Reading an antibody interface on a Bradyrhizobium DUF6894 protein

An arginine stands out on one face of this DUF6894 domain-containing protein from Bradyrhizobium, a positive charge in a site otherwise rich in aspartate and glutamate. Our binder is an antibody Fv, and each mutant is compared with the baseline, the best design so far. All the complexes are computer models, so both the structures and the binding outcomes are predictions.

Target sequence: MQRYYFPMIHNGRLQPDGEGEMFGSADLASQYGASVARDIGGDPDYDRVSETVVLVFDGEGAEIARHVVQGD

Starting heavy and light chains: VH: EVQLVESGGGLVQPGGSLRLSCAASGFTVSKYDMSWVRQAPGKGLEWVSLIKRHGGFQYYADSVKGRFTISRDNSKNTLYLQMNSLRAEDTAVYYCARGPKYGFYGNLEVWGQGTLVTVSS VL: DIQMTQSPSSLSASVGDRVTITCQASQDIRDYLNWYQQKPGKAPKLLIYDATSLETGVPSRFSGSGSGTDFTFTISSLQPEDIATYYCQQVLKSPLTFGQGTKVEIK

The predicted pose of the binder on its target:
Amino acid sequence: MQRYYFPMIHNGRLQPDGEGEMFGSADLASQYGASVARDIGGDPDYDRVSETVVLVFDGEGAEIARHVVQGD
Amino acid sequence: EVQLVESGGGLVQPGGSLRLSCAASGFTVSKYDMSWVRQAPGKGLEWVSLIKRHGGFQYYADSVKGRFTISRDNSKNTLYLQMNSLRAEDTAVYYCARGPKYGFYGNLEVWGQGTLVTVSS
Amino acid sequence: DIQMTQSPSSLSASVGDRVTITCQASQDIRDYLNWYQQKPGKAPKLLIYDATSLETGVPSRFSGSGSGTDFTFTISSLQPEDIATYYCQQVLKSPLTFGQGTKVEIK
């Protein structure tokens, strides 16, 4: 079990995650980040010209994944 | 069109329980971080609880941790706050509020009208 | 927890006056700070996010400045409808703490 963090970058602006969440593996944390990214991009109100990325960091500050939001 | 409506407040004895509801319209509640914020009569705002979108991670102020539970029912598009072991200091107007589309915290962009909880000994 | 301290606790000013409210964080919160307006009997309303950005529909007489630990909220020309209590809030990390509020009244 390790704590992972899910900040976002939206049009170059960082949206932090100061709290994070515990996952049993990096793969599970990355899956959560991917699901957040899919929900954002699947929203009919999502601005298709936006650039949004959901990042996944481990408790040591290493980036373990990033999920680019795909607009529909 | 975006609206939050709280209900379920009332008078309750110390040690009692109450469940607050926050009905959302004009947006899907599970796609946003959602918060409860309270305000004791004549006092300032106090953040109480947060449920994160997708995955449902939950956070609590120390003053309510272990006594309050935030949850949501996606089929009813409704946020809840279950309050147990209520104390006089929990007396407040309780607001539900919606966080930003982009980010995990705190730009509480949409607020309900509030519901009053009175805990009277 | 990050403590947020506002000054003053209350103020009275005349219509047209410049009003300044300060907010101090107990640790560096960069620009992760919001300002809210709460009129009597109403829910709070977000005015400013990210320390300086105006929320949509907010009049331009409202502004915010600062970063790190020291933040300022300004009403450039106070109007009668600006009677309210104003709150700062840090949004860097949980618990998402508010300042104690500043009550603004007209003389």

Numbering runs sequentially along each chain. That arginine, target R13, lies on a strand and faces the light chain. The strand leads into an acidic loop bearing D17 and E19, while a helix and another loop present target Y32, D39, I40, D43 and Y46 to the heavy chain.

Heavy-chain Y59W, in CDR-H2, has a predicted affinity similar to the baseline's. Tyrosine rests against target E19 and hydrogen-bonds to the G20 backbone, whereas tryptophan only grazes E19. A new salt bridge from heavy-chain K52 to target E21 may compensate. Tyrosine stays.

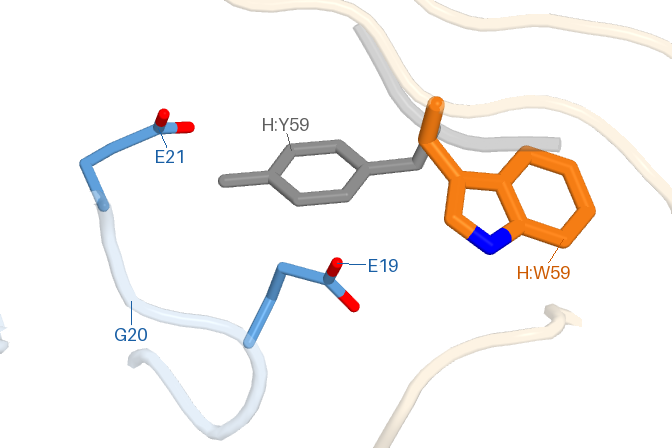
Heavy-chain Y59W beside target E19, G20 and E21, with the old side chain gray, the new one orange and target residues blue. In every panel, a dashed line is a polar contact in that particular model; a bond that most other predictions lack is treated as absent in the text.

Changing the binder by heavy-chain Y102Q, in CDR-H3, greatly loosens its modeled grip. The tyrosine ring lies against target H10, I40 and Y46, a surface that probably suits a small polar amide poorly. The mutant cannot be placed reliably.

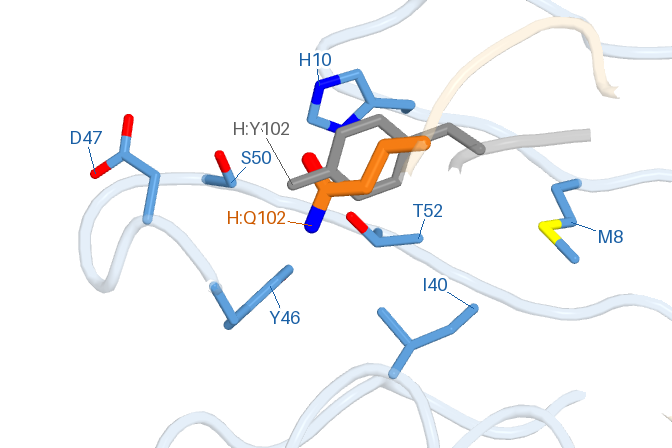
Heavy-chain Y102Q, laid onto the earlier design's pose, near target H10, I40 and Y46.

Heavy-chain F104A, also in CDR-H3, strengthens predicted binding. Phenylalanine touches target F6, M8 and D17, while alanine makes no lasting contact. Heavy-chain K101 trades a hydrogen bond to the target D45 backbone for a salt bridge with that residue, so losing the ring may let the loop settle better. F104A joins the baseline.

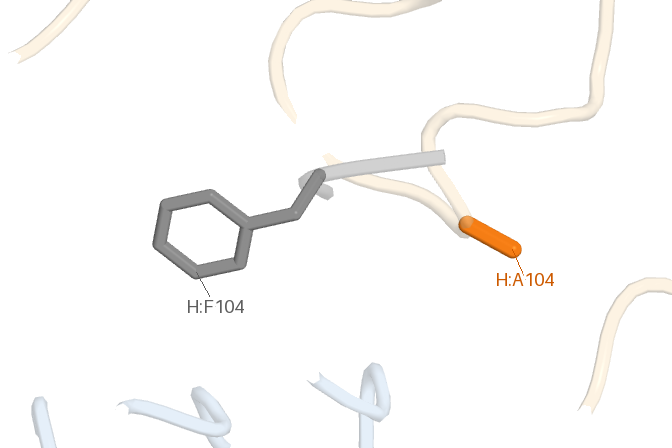
Heavy-chain F104A, with the old binder laid onto the new pose and no target residue close enough to draw.

Heavy-chain G55D, in CDR-H2, probably impairs binding, according to the model. Glycine just brushes target Y32. Aspartate presses against it, but neighboring heavy-chain H54 loses its backbone hydrogen bond to that tyrosine, and the K101 bridge to target D45 goes too.

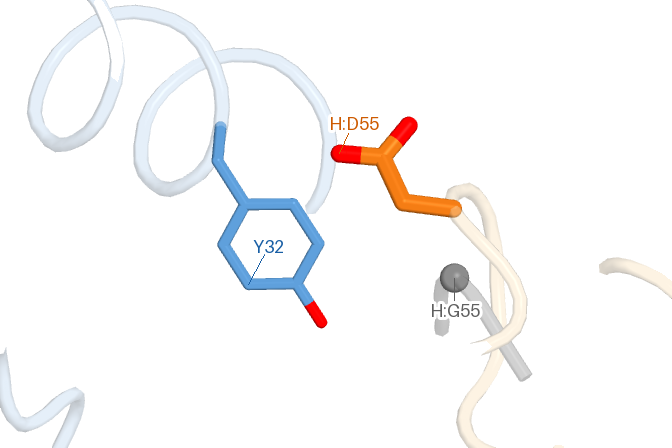
Heavy-chain G55D beside target Y32.

With heavy-chain F57Y, computed affinity is far lower. This CDR-H2 phenylalanine nestles among target E21, F23 and Y32, and tyrosine no longer touches F23. The added hydroxyl seems a poor fit for this largely aromatic niche.

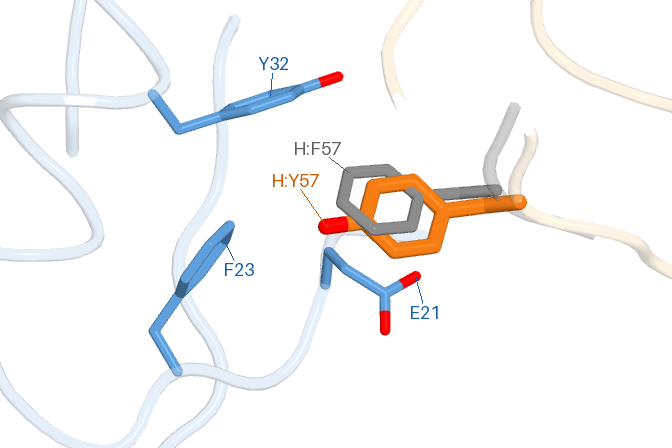
Heavy-chain F57Y among target E21, F23 and Y32.

The heavy-chain G103M substitution in CDR-H3 loosens the predicted hold. Glycine makes a backbone hydrogen bond to target Q15, which methionine replaces with simple packing. Heavy-chain Y105 also loses its hydrogen bond to target E19, and new salt bridges from heavy-chain R53 to target D39 and D43 do not make up the difference.

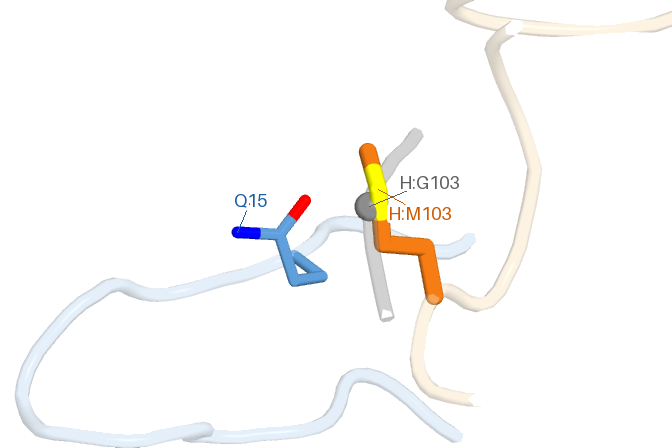
Heavy-chain G103M beside target Q15.

Heavy-chain G103S weakens modeled binding. Small as it is, serine also leans on target Q15 in place of the backbone hydrogen bond. The salt bridges from heavy-chain K52 to target D17 and from K101 to target D45 disappear.

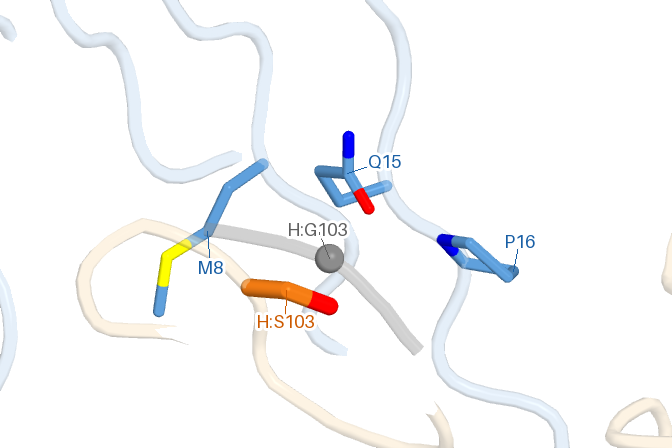
Heavy-chain G103S near target M8, Q15 and P16, with the old binder laid onto the new pose.

Heavy-chain G55N is expected to impair binding severely. Where glycine sits lightly beside target Y32, asparagine yields no trustworthy pose. Since charged and neutral replacements both fare poorly, this part of CDR-H2 may need glycine's small size or backbone freedom.

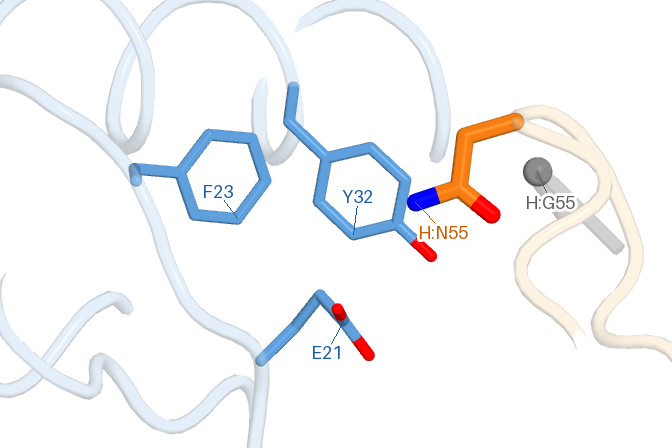
Heavy-chain G55N near target E21, F23 and Y32.

For heavy-chain G103L, predicted affinity is lower. Leucine again exchanges the hydrogen bond to target Q15 for packing, and heavy-chain contacts with target H10, D17 and E19 are lost. Long, small and branched side chains all give up that bond, suggesting that glycine lets the backbone approach Q15 properly.

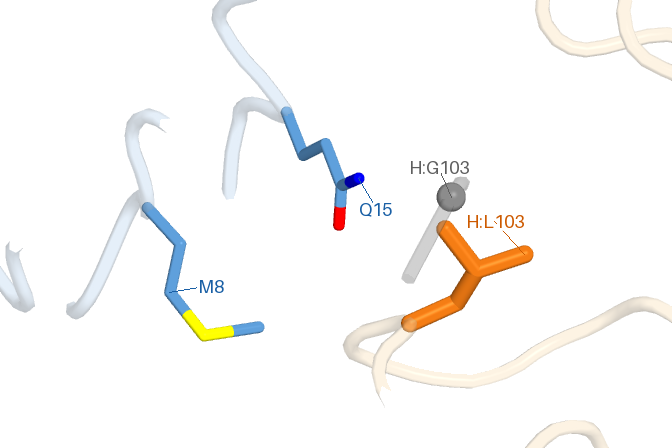
Heavy-chain G103L near target M8 and Q15.

Altering CDR-H2 with heavy-chain R53N slackens the computed grip. Arginine barely reaches target M8 here, and asparagine has no stable contact. Yet heavy-chain K52, H54 and Y105 lose their bonds to target D17, D39 and E19, respectively. The arginine may support its neighbors while supplying positive charge near an acidic surface.

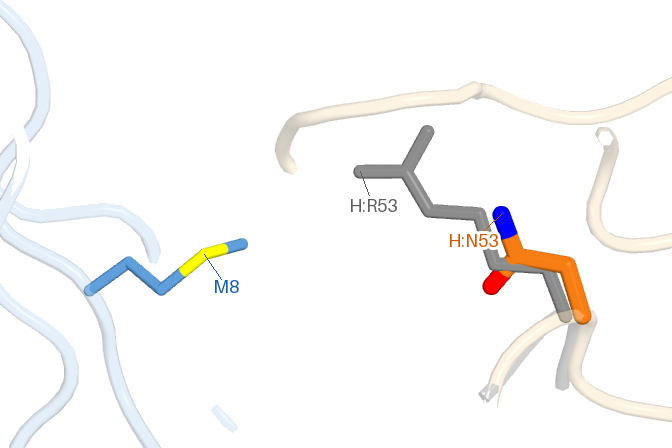
Heavy-chain R53N near target M8.

Heavy-chain H54Y weakens predicted binding sharply. This CDR-H2 histidine fits against Y32, V36 and D39 on the target helix, hydrogen-bonding to D39 and, through a backbone contact, to Y32. Tyrosine gives no dependable pose, perhaps because it is too long for that arrangement.

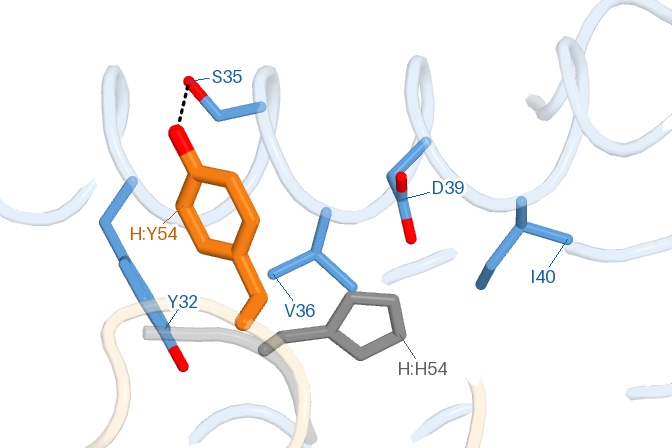
Heavy-chain H54Y beside target Y32, S35, V36, D39 and I40.

Heavy-chain Y102H probably impairs binding a great deal, the prediction suggests. The baseline tyrosine lies against target H10 and Y46, while the histidine mutant has no convincing placement. A smaller, more polar ring appears to serve no better than glutamine.

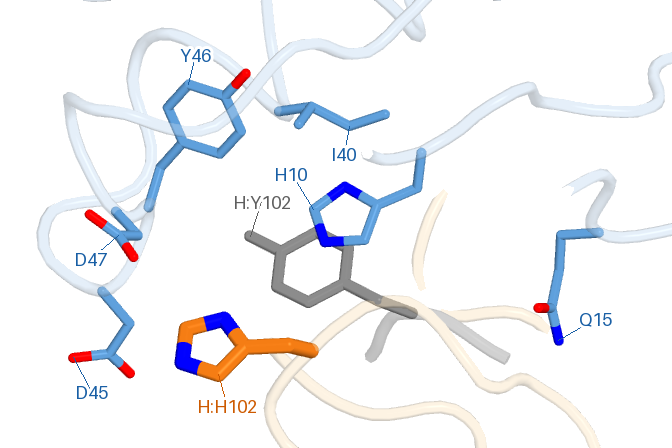
Heavy-chain Y102H near target H10, I40 and Y46.

The heavy-chain Y102F mutant has higher predicted affinity. Phenylalanine keeps the contacts with target H10 and Y46 and also reaches I40. Taken with the glutamine and histidine results, this suggests a patch that prefers a large nonpolar ring and has no need of the hydroxyl. Y102F is carried forward.

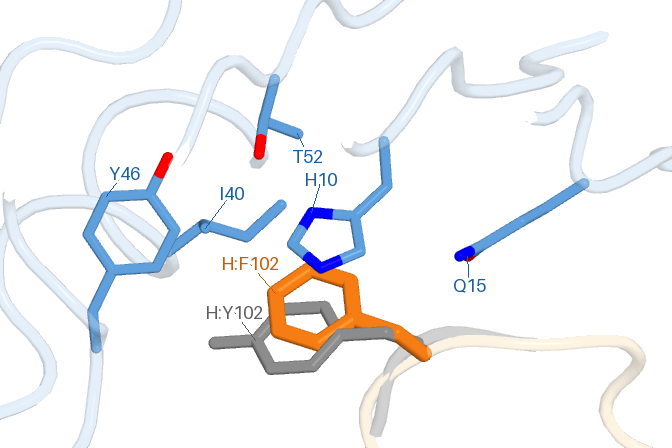
Heavy-chain Y102F among target H10, I40 and Y46.

Light-chain L92Y, in CDR-L3, loosens the modeled hold. Leucine sits against target P16, but tyrosine only skims P16 and G18, and heavy-chain G103 loses its hydrogen bond to target Q15. The more compact leucine seems the better match for the proline ring.

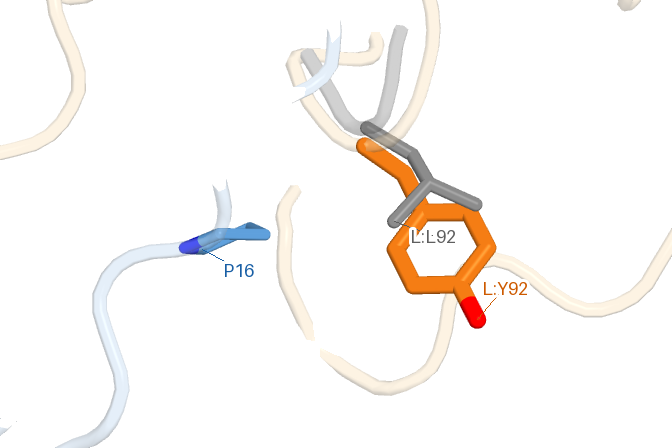
Light-chain L92Y beside target P16.

Light-chain D50F, in CDR-L2, greatly weakens computed binding. Aspartate forms a salt bridge with target R13, and phenylalanine can touch the arginine but cannot balance its charge. Heavy-chain bonds to target Q15, D17 and E19 vanish too, so the ion pair may help position the whole Fv.

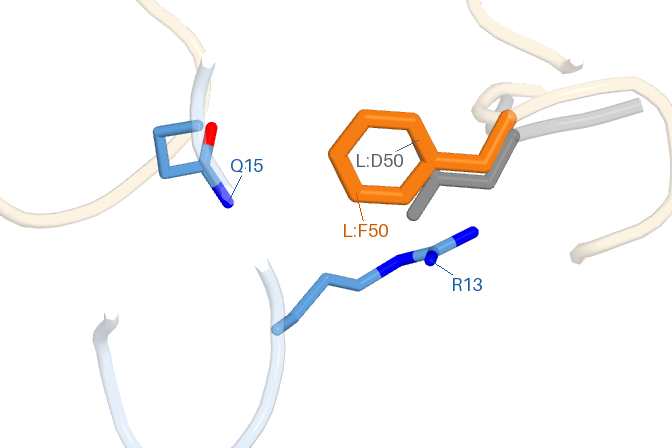
Light-chain D50F near target R13 and Q15.

Heavy-chain Y59F is predicted to impair binding badly. In this baseline, tyrosine rests on target E19 and hydrogen-bonds to both E21 and the G20 backbone. Without the hydroxyl, no reliable pose emerges. Tryptophan was tolerated in an earlier baseline, so those exact bonds may not be essential, though its ring does retain a polar group that phenylalanine lacks.

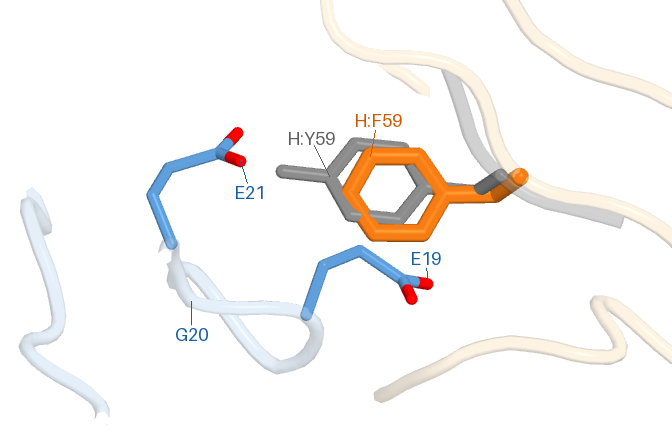
Heavy-chain Y59F beside target E19, G20 and E21.

With light-chain L96R, in CDR-L3, expected affinity is higher. Leucine makes no consistent target contact, whereas the long, positive arginine forms a salt bridge with target E19. Heavy-chain K52 now pairs with E19 as well, and R53 with target D43. The better charge matching seems to outweigh some lost packing on target H10 and E19, and L96R enters the baseline.

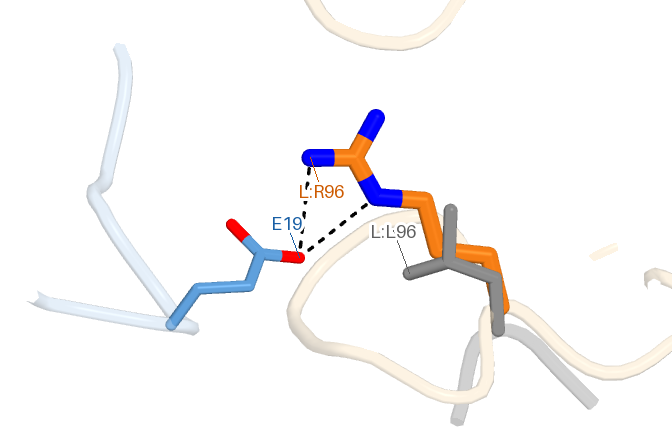
Light-chain L96R beside target E19.

The light-chain S94G substitution, in the same loop, tightens the predicted grip. Serine packs against and hydrogen-bonds to target E19. Glycine gives that up for a backbone-to-backbone hydrogen bond with target G18, perhaps letting the two loops meet more comfortably. S94G is kept.

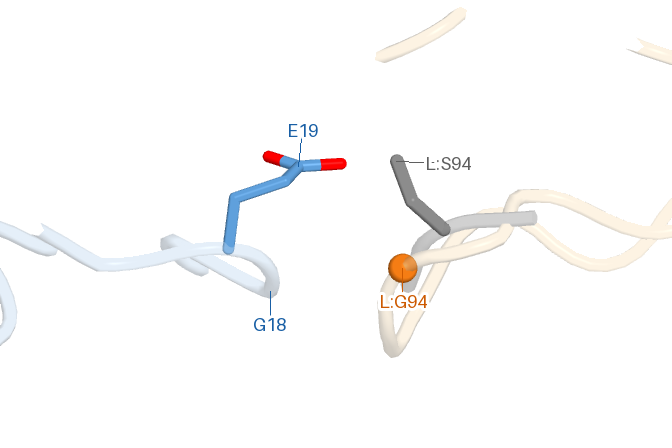
Light-chain S94G beside target G18 and E19.

The best design overall combines heavy-chain F104A and Y102F with light-chain L96R and S94G. It is predicted to bind far better than the starting Fv, and its interface is modeled with confidence.

Final sequences: VH: EVQLVESGGGLVQPGGSLRLSCAASGFTVSKYDMSWVRQAPGKGLEWVSLIKRHGGFQYYADSVKGRFTISRDNSKNTLYLQMNSLRAEDTAVYYCARGPKFGAYGNLEVWGQGTLVTVSS VL: DIQMTQSPSSLSASVGDRVTITCQASQDIRDYLNWYQQKPGKAPKLLIYDATSLETGVPSRFSGSGSGTDFTFTISSLQPEDIATYYCQQVLKGPRTFGQGTKVEIK

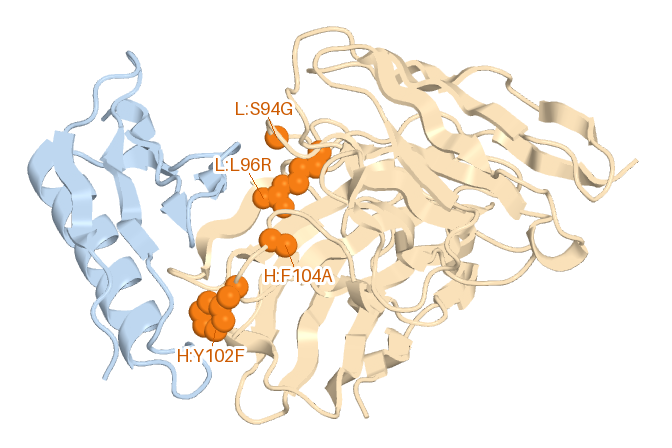
The whole final complex, with the target pale blue, the binder pale orange and side chains that differ from the start as orange spheres.

The predictions favor a binder that answers this target's charges. Light-chain R96 and heavy-chain K52 meet target E19, with K52 also reaching D17, while heavy-chain R53 and K101 cover the acidic patch at target D43 and D45. Target R13 calls for the opposite charge, supplied by light-chain D50 and D31.

The rings need individual matching. The models prefer phenylalanine at heavy-chain 57, against target F23 and Y32, and at 102, against target I40 and Y46. They favor histidine at heavy-chain 54 beside target D39, tyrosine at heavy-chain 59 beside target G20 and E21, and leucine at light-chain 92 on target P16.

Elsewhere the predictions favor leaving room, with glycine at heavy-chain 55 and 103 and light-chain 94, and alanine at heavy-chain 104. They argue against filling those spaces just to add contact, making the rings at heavy-chain 57 or 102 more polar, enlarging heavy-chain H54, stripping the hydroxyl from heavy-chain Y59, or removing the charge at heavy-chain 53 or light-chain 50.